The target is acylphosphatase from Picrophilus torridus, a small enzyme that hydrolyses acyl phosphates. The site is a stretch of beta strand and the loop that follows it, with a helix nearby, where aromatic and charged side chains sit side by side.

Target sequence: MYIFHGRVQGIGLRARTYSMAKSLGLSGYIKNRDDGTVEAVFQGDEEKIKRIIEYIKGIAYIEKIDYFDDDVKYNDFQIRY

The starting design is a 68-residue minibinder: QLVGIILFRFGDVTVRLFPDGRIYAAIETPSGTVYYFRIDPAAYARLKDADTRQAVIDRLLERVRALE

Predicted structure:
Amino acid sequence: MYIFHGRVQGIGLRARTYSMAKSLGLSGYIKNRDDGTVEAVFQGDEEKIKRIIEYIKGIAYIEKIDYFDDDVKYNDFQIRY
Amino acid sequence: QLVGIILFRFGDVTVRLFPDGRIYAAIETPSGTVYYFRIDPAAYARLKDADTRQAVIDRLLERVRALE
């Protein structure tokens, strides 16, 4: 699970990330948090996960990224609310 | 916002207690990403023991390298 800090909400990040994740065949989710951060899970090919992380860094102003290990399996990619 | 309380640090690994009672090993990389690995009571005990500590640290660093 990734937590993206910075200017990450109100910029269309969830919709753009959803489209990229579907294109790459990744599973997981993306969600806005109440503290102004974005939470995301990416599962699938490791190189494609690195590509979507670099994509996010290219379209948002990222101040920092936190990563937390996660054991939950996902079958699709969704925007969560 | 919640970064947890620092319990102790060994080399590049900082062990933190979060408000929910979870313990994480935190590793910050030059890229600015901070990696939090959940550690269970057995891993926590090994990390506190000078004889087993380095094996735990090395495995955590290997996981970071795979994610970078």
């Amino acid at each position: 699970m990734y937590i993206f800090h910075g200017r990450v909400q109100g910029i269309g990040l969830r919709a753009r990330t959803y489209s990229m994740a579907k294109s790459l065949g990744l599973s997981g989710y993306i969600k806005n948090r109440d503290d102004g951060t974005v939470e995301a899970v990416f599962q699938g090919d490791e190189e494609k996960i690195k590509r979507i992380i670099e994509y996010i860094k290219g379209i948002a102003y990222i101040e920092k990224i936190d990563y937390f290990d996660d054991d939950v399996k996902y079958n699709d990619f969704q925007i969560r609310y | 916002q919640l970064v947890g309380i620092i319990l102790f640090r060994f080399g590049d690994v900082t062990v933190r207690l979060f408000p929910d009672g979870r313990i994480y090993a935190a590793i910050e990389t030059p890229s600015g990403t901070v990696y939090y690995f959940r550690i269970d009571p057995a891993a926590y005990a090994r990390l506190k023991d000078a004889d087993t500590r380095q094996a735990v640290i090395d495995r955590l660093l290997e996981r970071v390298r795979a994610l970078e």

Every structure and effect described here is predicted, and none comes from a measurement.

The binder lays its fourth strand alongside the target's strand. Binder V34, Y36 and R38 make backbone hydrogen bonds along target I65, Y67 and D69. Because side chains alternate along a strand, the interface has two faces: binder F18, Y24 and Y36 gather around target F68, while binder Y35 and L67 rest against target Y67. Binder R63, in the second helix, forms a salt bridge with target D69.

Each design below makes substitutions in the running best, which at first is the starting binder. Residues belong to the binder unless marked as the target's.

The first design makes one substitution, F37V, in the fourth strand, where the phenylalanine lies against target D69. Predicted affinity is much lower. Valine only grazes that aspartate, and a new contact between L2 and target F68 does not compensate. The short side chain probably leaves too much of the ring's space empty.

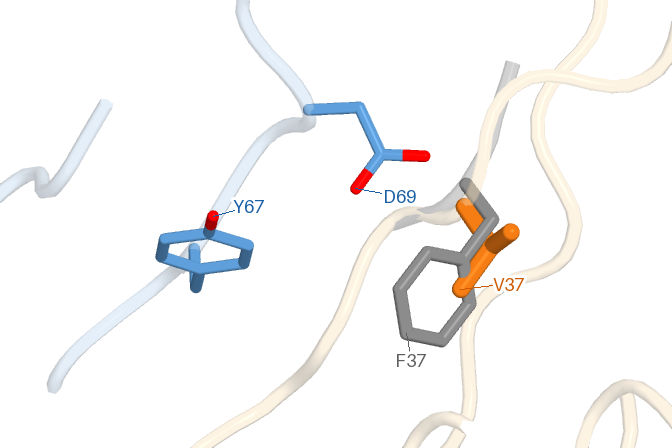
F37V beside target Y67 and D69, with the old side chain in gray, the new one in orange and target residues in blue. Only one of the repeated predictions is pictured each time, with dashes for its possible hydrogen bonds; the description keeps to bonds found in a majority of the models.

Next come Q1Y, Y36E and R38N. Q1 has no stable contact, Y36 lies across target D66, Y67 and F68, and R38 bonds to target D69 through its backbone. The predicted effect is strongly negative, and the binder can no longer be placed reliably on the target. Trading a ring for a negative charge near the target's aspartates is a plausible cause, though the substitutions cannot be separated.

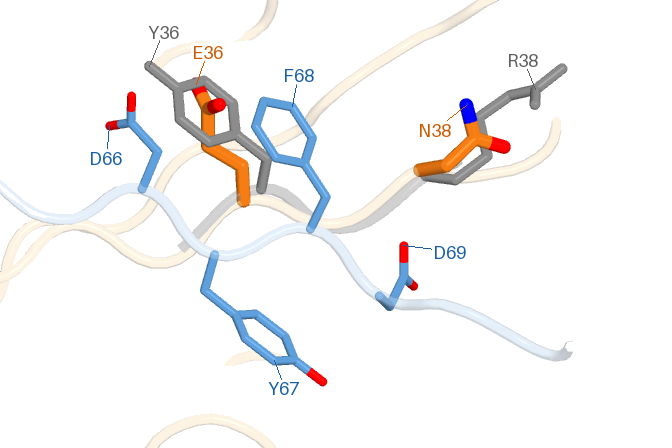
Y36E and R38N laid onto the earlier design's pose, with target D66, Y67, F68 and D69.

V34T alters a residue whose backbone pairs with target I65 and Y67. This substitution is predicted to strengthen binding, and the design becomes the running best. Threonine keeps the pairing, and G32 now makes a backbone hydrogen bond with target I65. Threonine has valine's branched, strand-friendly shape but is more polar, which may help this end of the strand settle against the target.

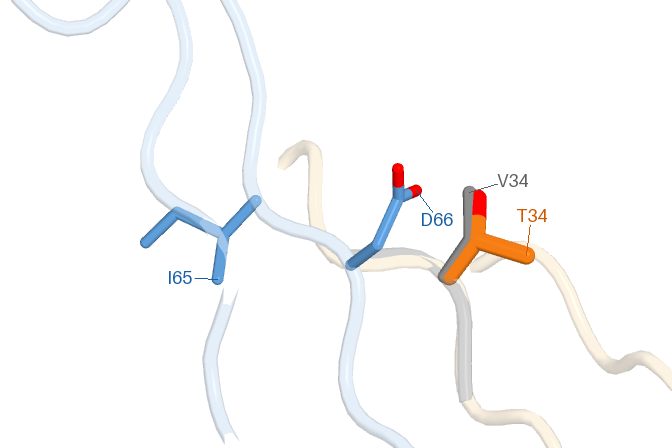
V34T with target I65 and D66.

The next design combines G32W, Y36N, R38W and E68Y. The first three positions bond along the target's backbone or to its D69, with Y36 also covering target D66, Y67 and F68, while E68 brushes target K50. Predicted affinity is far lower. The backbone bonds survive and W32 reaches target K64, but N36 packs only against target F68. The lost ring may matter more than anything gained.

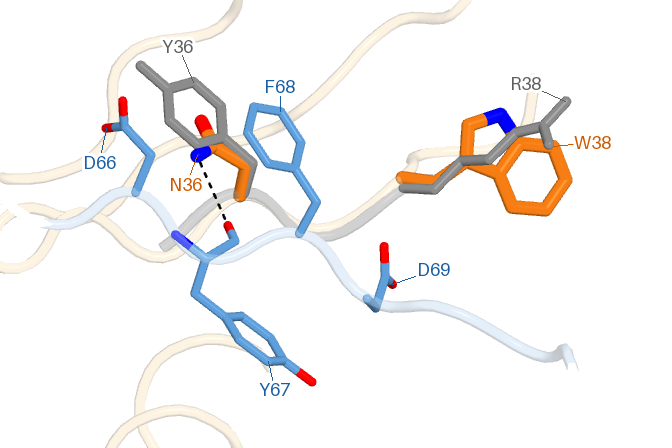
Y36N and R38W with target D66, Y67, F68 and D69.

T34K, F37Y and A66N change, respectively, a residue paired with target I65 and Y67, the ring beside target D69, and a helix residue just within reach of target E46 and K50. Together they are predicted to weaken binding greatly. Y37 adds contact with target Y67, but G32 loses its bond to target I65. Unbranched lysine may support the strand less well than threonine.

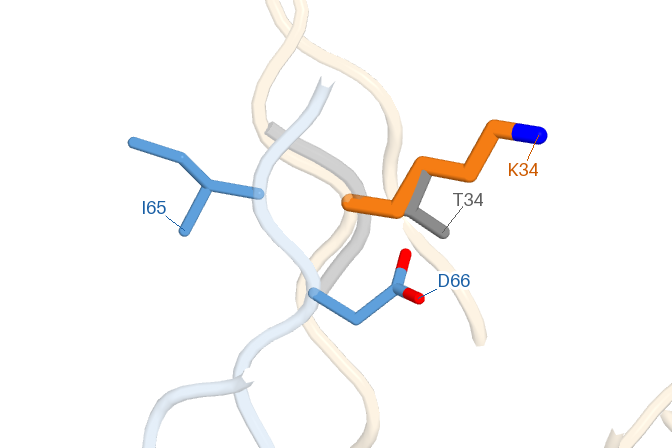
T34K with target I65 and D66.

Another design brings Y24R, F37L, R38N and D51A. Y24, in the third strand, touches target F68, F37 and R38 meet target D69, and D51 is in a loop with no stable contact. The predicted effect is positive, and all four substitutions enter the running best.

R24 still lies against target F68, although F18 loses its contact there. L37 shifts onto target Y67, and N38 packs against target D69 while keeping the backbone bond. Leucine reaches farther than valine, which may explain why it is accommodated, but no single substitution can take the credit.

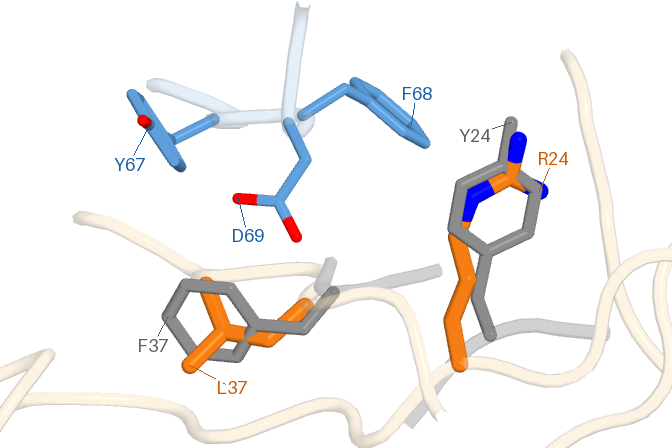
F37L and Y24R with target Y67, F68 and D69.

T33I, Y36Q, L37A and A66L follow. T33 rests on target I65, Y36 spans target D66 to F68, L37 meets target Y67, and A66 skims the target's helix. Predicted affinity is much lower, and no dependable arrangement of the complex emerges. Removing the ring at 36 while shortening its neighbour probably strips packing from both faces of the strand.

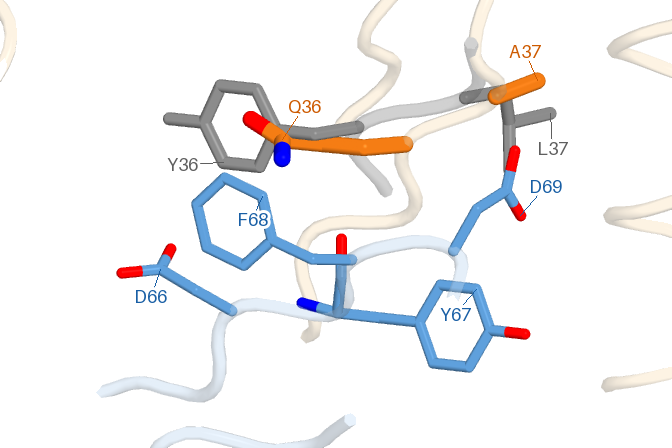
Y36Q and L37A laid onto the earlier design's pose, with target D66, Y67, F68 and D69.

R24K, Y36Q, R63K and E68D all preserve charge. R24 and Y36 share target F68, R63 pairs with target D69, and E68 grazes target K50. The predicted effect is large and negative. K63 keeps the salt bridge, but K24 hardly reaches target F68, and Q36 loses the packing on target D66 and Y67 and the backbone bond to target D69. Those losses suggest that shape matters here as well as charge.

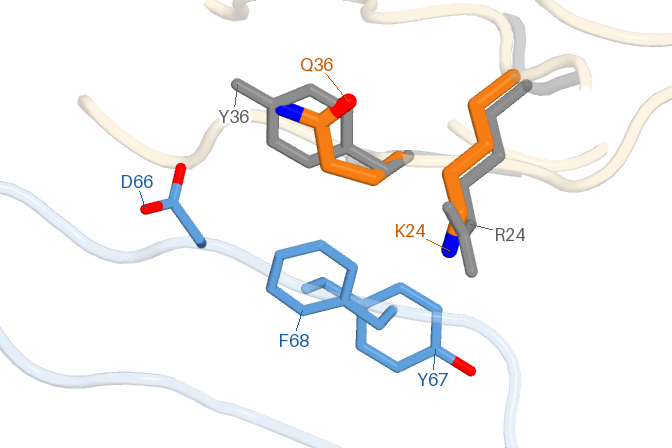
Y36Q and R24K with target D66, Y67 and F68.

R24Y restores the original tyrosine beside target F68, together with E28D, T33V and A50P. T33 touches target I65, whereas E28 and A50 have no lasting contacts. Predicted affinity is lower. Y24 and V33 keep their positions' partners and F18 returns to target F68, but L37 comes off target Y67 and N38 stops packing against target D69. The binder may be gaining on one face at the other's expense.

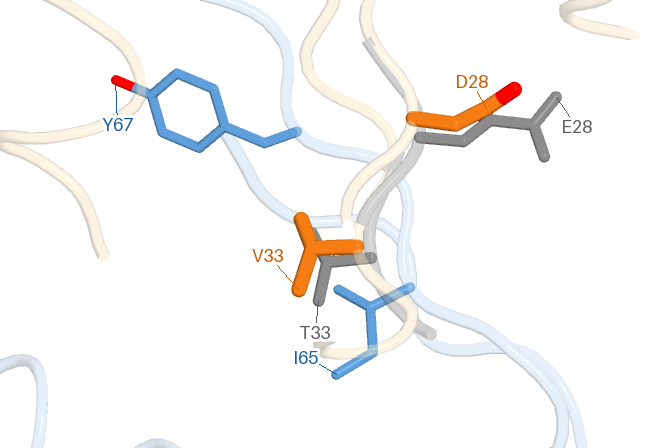
T33V and E28D with target I65 and Y67.

The next set is S31N, Y36R and N38D. S31 brushes target K57, Y36 covers target D66 to F68, and N38 sits against target D69. These substitutions are predicted to weaken binding sharply. R36 forms a salt bridge with target D66 but loses its backbone bond to target D69, and D38 puts a negative charge beside that same D69. Repulsion and shorter strand pairing probably both contribute.

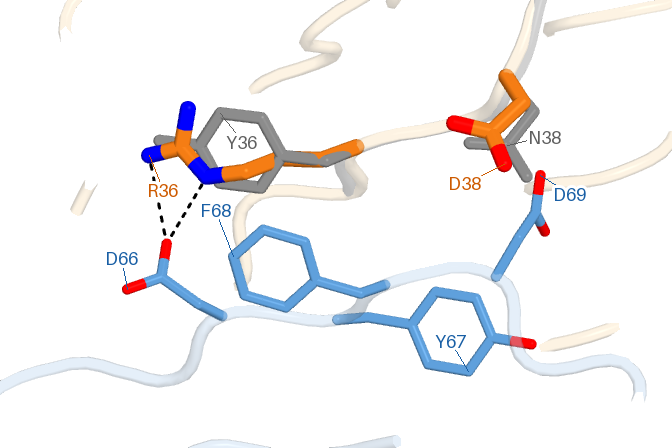
Y36R and N38D with target D66, Y67, F68 and D69.

F10V and R22K change strand residues with no stable target contact, while A66R changes the helix alanine that only skims target E46 and K50. Predicted affinity is higher, so all three are carried into the running best. R66 makes a salt bridge with target E46 and a backbone hydrogen bond to target K50, and F18 regains target F68. Arginine's reach to the target's helix is the likeliest explanation, though it is not tested alone.

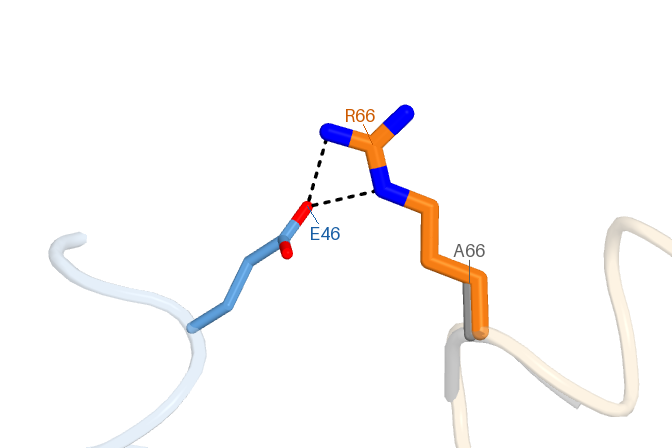
A66R with target E46.

L2R, Y35W, L37F and E68S come next. Y35 and L37 both lean on target Y67, while L2 and E68 lightly touch target F68 and K50, respectively. Predicted affinity is essentially unchanged, and the running best stays. W35 and F37 both keep contact with target Y67, suggesting that this face accepts more than one combination of large hydrophobic side chains.

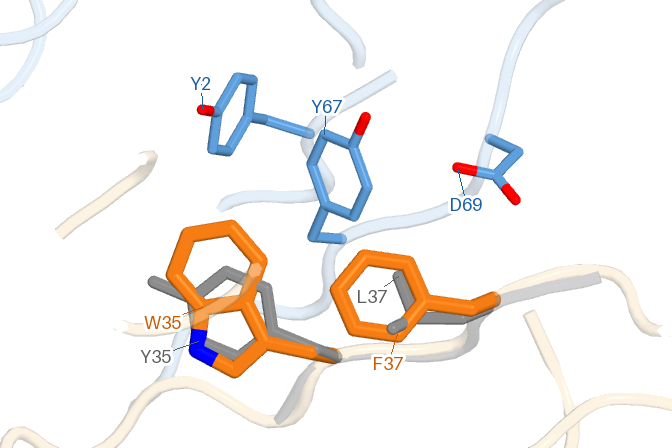
L37F and Y35W with target Y2, Y67 and D69.

Y36M, L37R and E68D replace the ring on target D66 and F68, the leucine on target Y67, and the terminal residue near target K50. The predicted effect is negative. M36 preserves the backbone pairing and touches target Y67 and F68. R37 leaves target Y67 to form a salt bridge with target D69, while R63 loses its own, so the new charge pair seems only to replace an existing one.

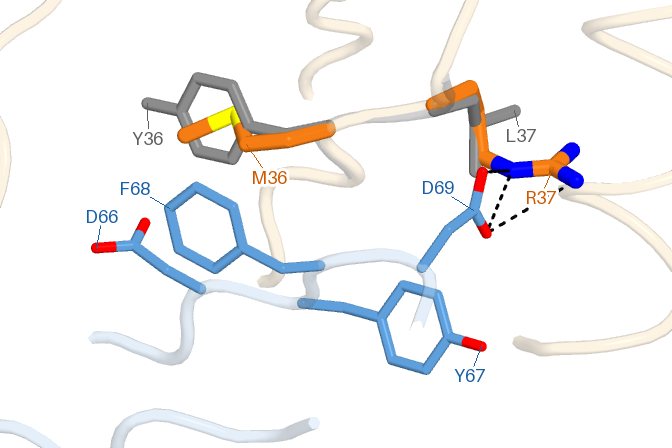
Y36M and L37R with target D66, Y67, F68 and D69.

Another design combines G32N, T33V, A50P and R63K. G32 and T33 meet target I65, A50 has no stable contact, and R63 pairs with target D69. The predicted effect is about neutral, and the substitutions are not kept. N32 adds a hydrogen bond to the backbone of target E63 and packs against target K64, while V33 and K63 maintain the earlier contacts. Extra contacts at the edge evidently need not raise predicted affinity.

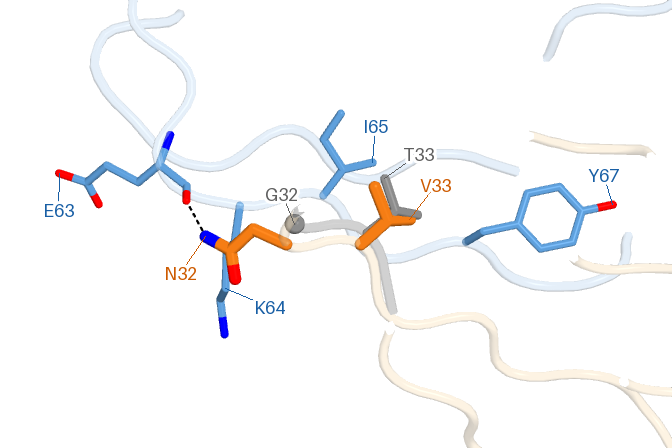
G32N and T33V with target E63, K64, I65 and Y67.

Y35M, on its own, replaces a tyrosine that rests against target Y67. It is predicted to weaken binding substantially. Methionine still touches that residue, but the backbone bond between G32 and target I65 disappears. Since tryptophan is tolerated here in an earlier design, a broad, rigid ring may brace the strand in a way that a flexible chain cannot.

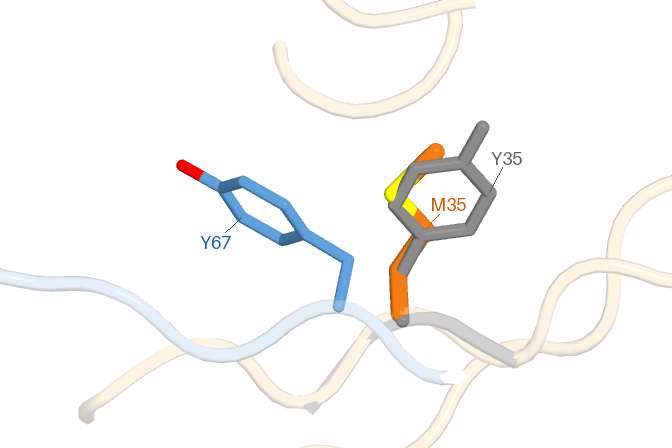
Y35M with target Y67.

G4S, Y36R and N38R change a loop residue without steady contacts, the ring over target D66 and F68, and the asparagine at target D69. Predicted affinity is lower. Salt bridges appear from R36 to target D66, R38 to target D71 and R24 to target D69, yet position 36 again loses its backbone bond to target D69. Complementary charge apparently does not make up for the tyrosine's fit.

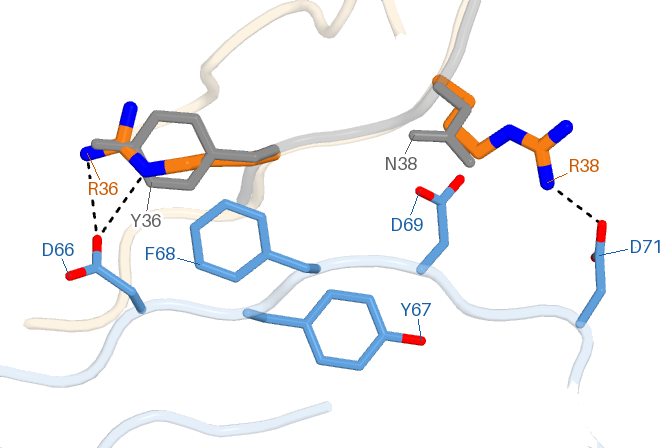
Y36R and N38R with target D66, Y67, F68, D69 and D71.

R24T shortens the third-strand side chain that lies against target F68. The predicted effect is negative. T24 makes no stable contact, F18 loses target F68, and G32 loses its bond to target I65, although L37 picks up target D69. Tyrosine and arginine both reach the target from this position, so length is probably part of what threonine lacks.

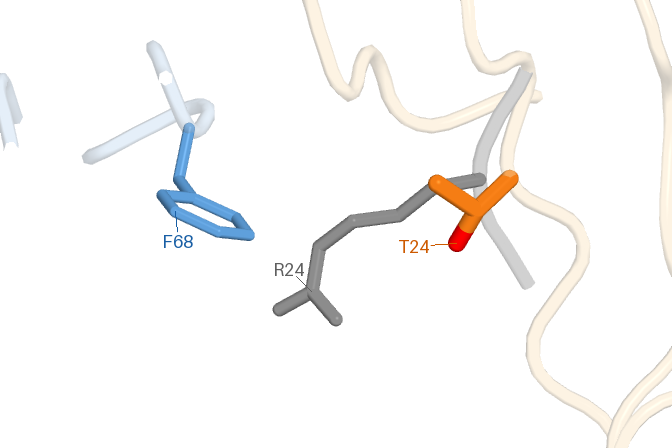
R24T with target F68.

F18Q, R24I, N38T and E68D act on F18 and R24 at target F68, N38 at target D69, and E68 near target K50. Predicted affinity is far lower. Neither Q18 nor I24 holds a contact with the target, and T38 retains only its backbone bond. Uncovering target F68 is a likely cause.

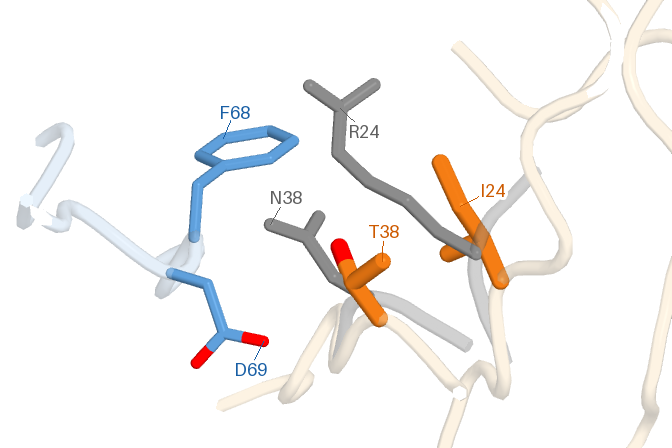
N38T and R24I with target F68 and D69.

The overall best is the design that adds F10V, R22K and A66R to the earlier V34T, Y24R, F37L, R38N and D51A. Its predicted affinity is much higher than the starting binder's, and its interface is modelled with confidence.

Final sequence: QLVGIILFRVGDVTVRLFPDGKIRAAIETPSGTTYYLNIDPAAYARLKDAATRQAVIDRLLERVRRLE

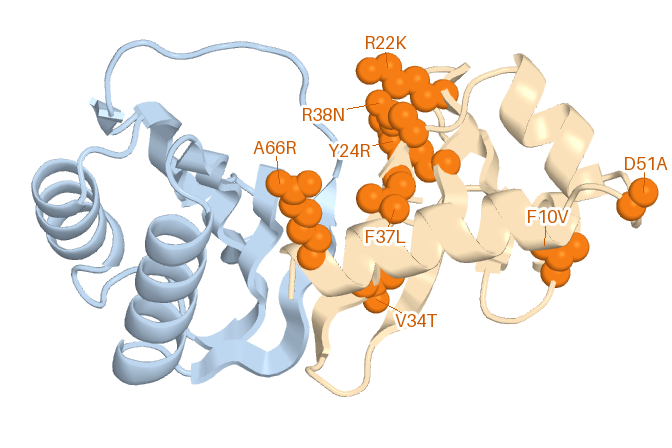
The final complex, with the target in pale blue, the binder in pale orange and side chains that differ from the start as orange spheres.

The predictions favor a binder whose strand, from position 32 to 38, makes backbone hydrogen bonds along target I65, Y67 and D69. Threonine suits position 34 and is the only improvement isolated by a single substitution. Around target Y67, they favor an aromatic ring at 35 and leucine or phenylalanine at 37, with L67 alongside. Around target F68, they favor phenylalanine at 18, a far-reaching side chain such as arginine at 24, and tyrosine at 36. Every design that replaces Y36 has lower predicted affinity, although each also carries other substitutions.

At the margins, the favored design has asparagine at 38, a positive charge at 63 for target D69, and arginine at 66 for target E46. The predictions argue against short side chains at 24 or 37, methionine at 35 and, less certainly, lysine at 34 or an acid beside target D69. They also argue against giving up aromatic packing and backbone pairing in exchange for more salt bridges.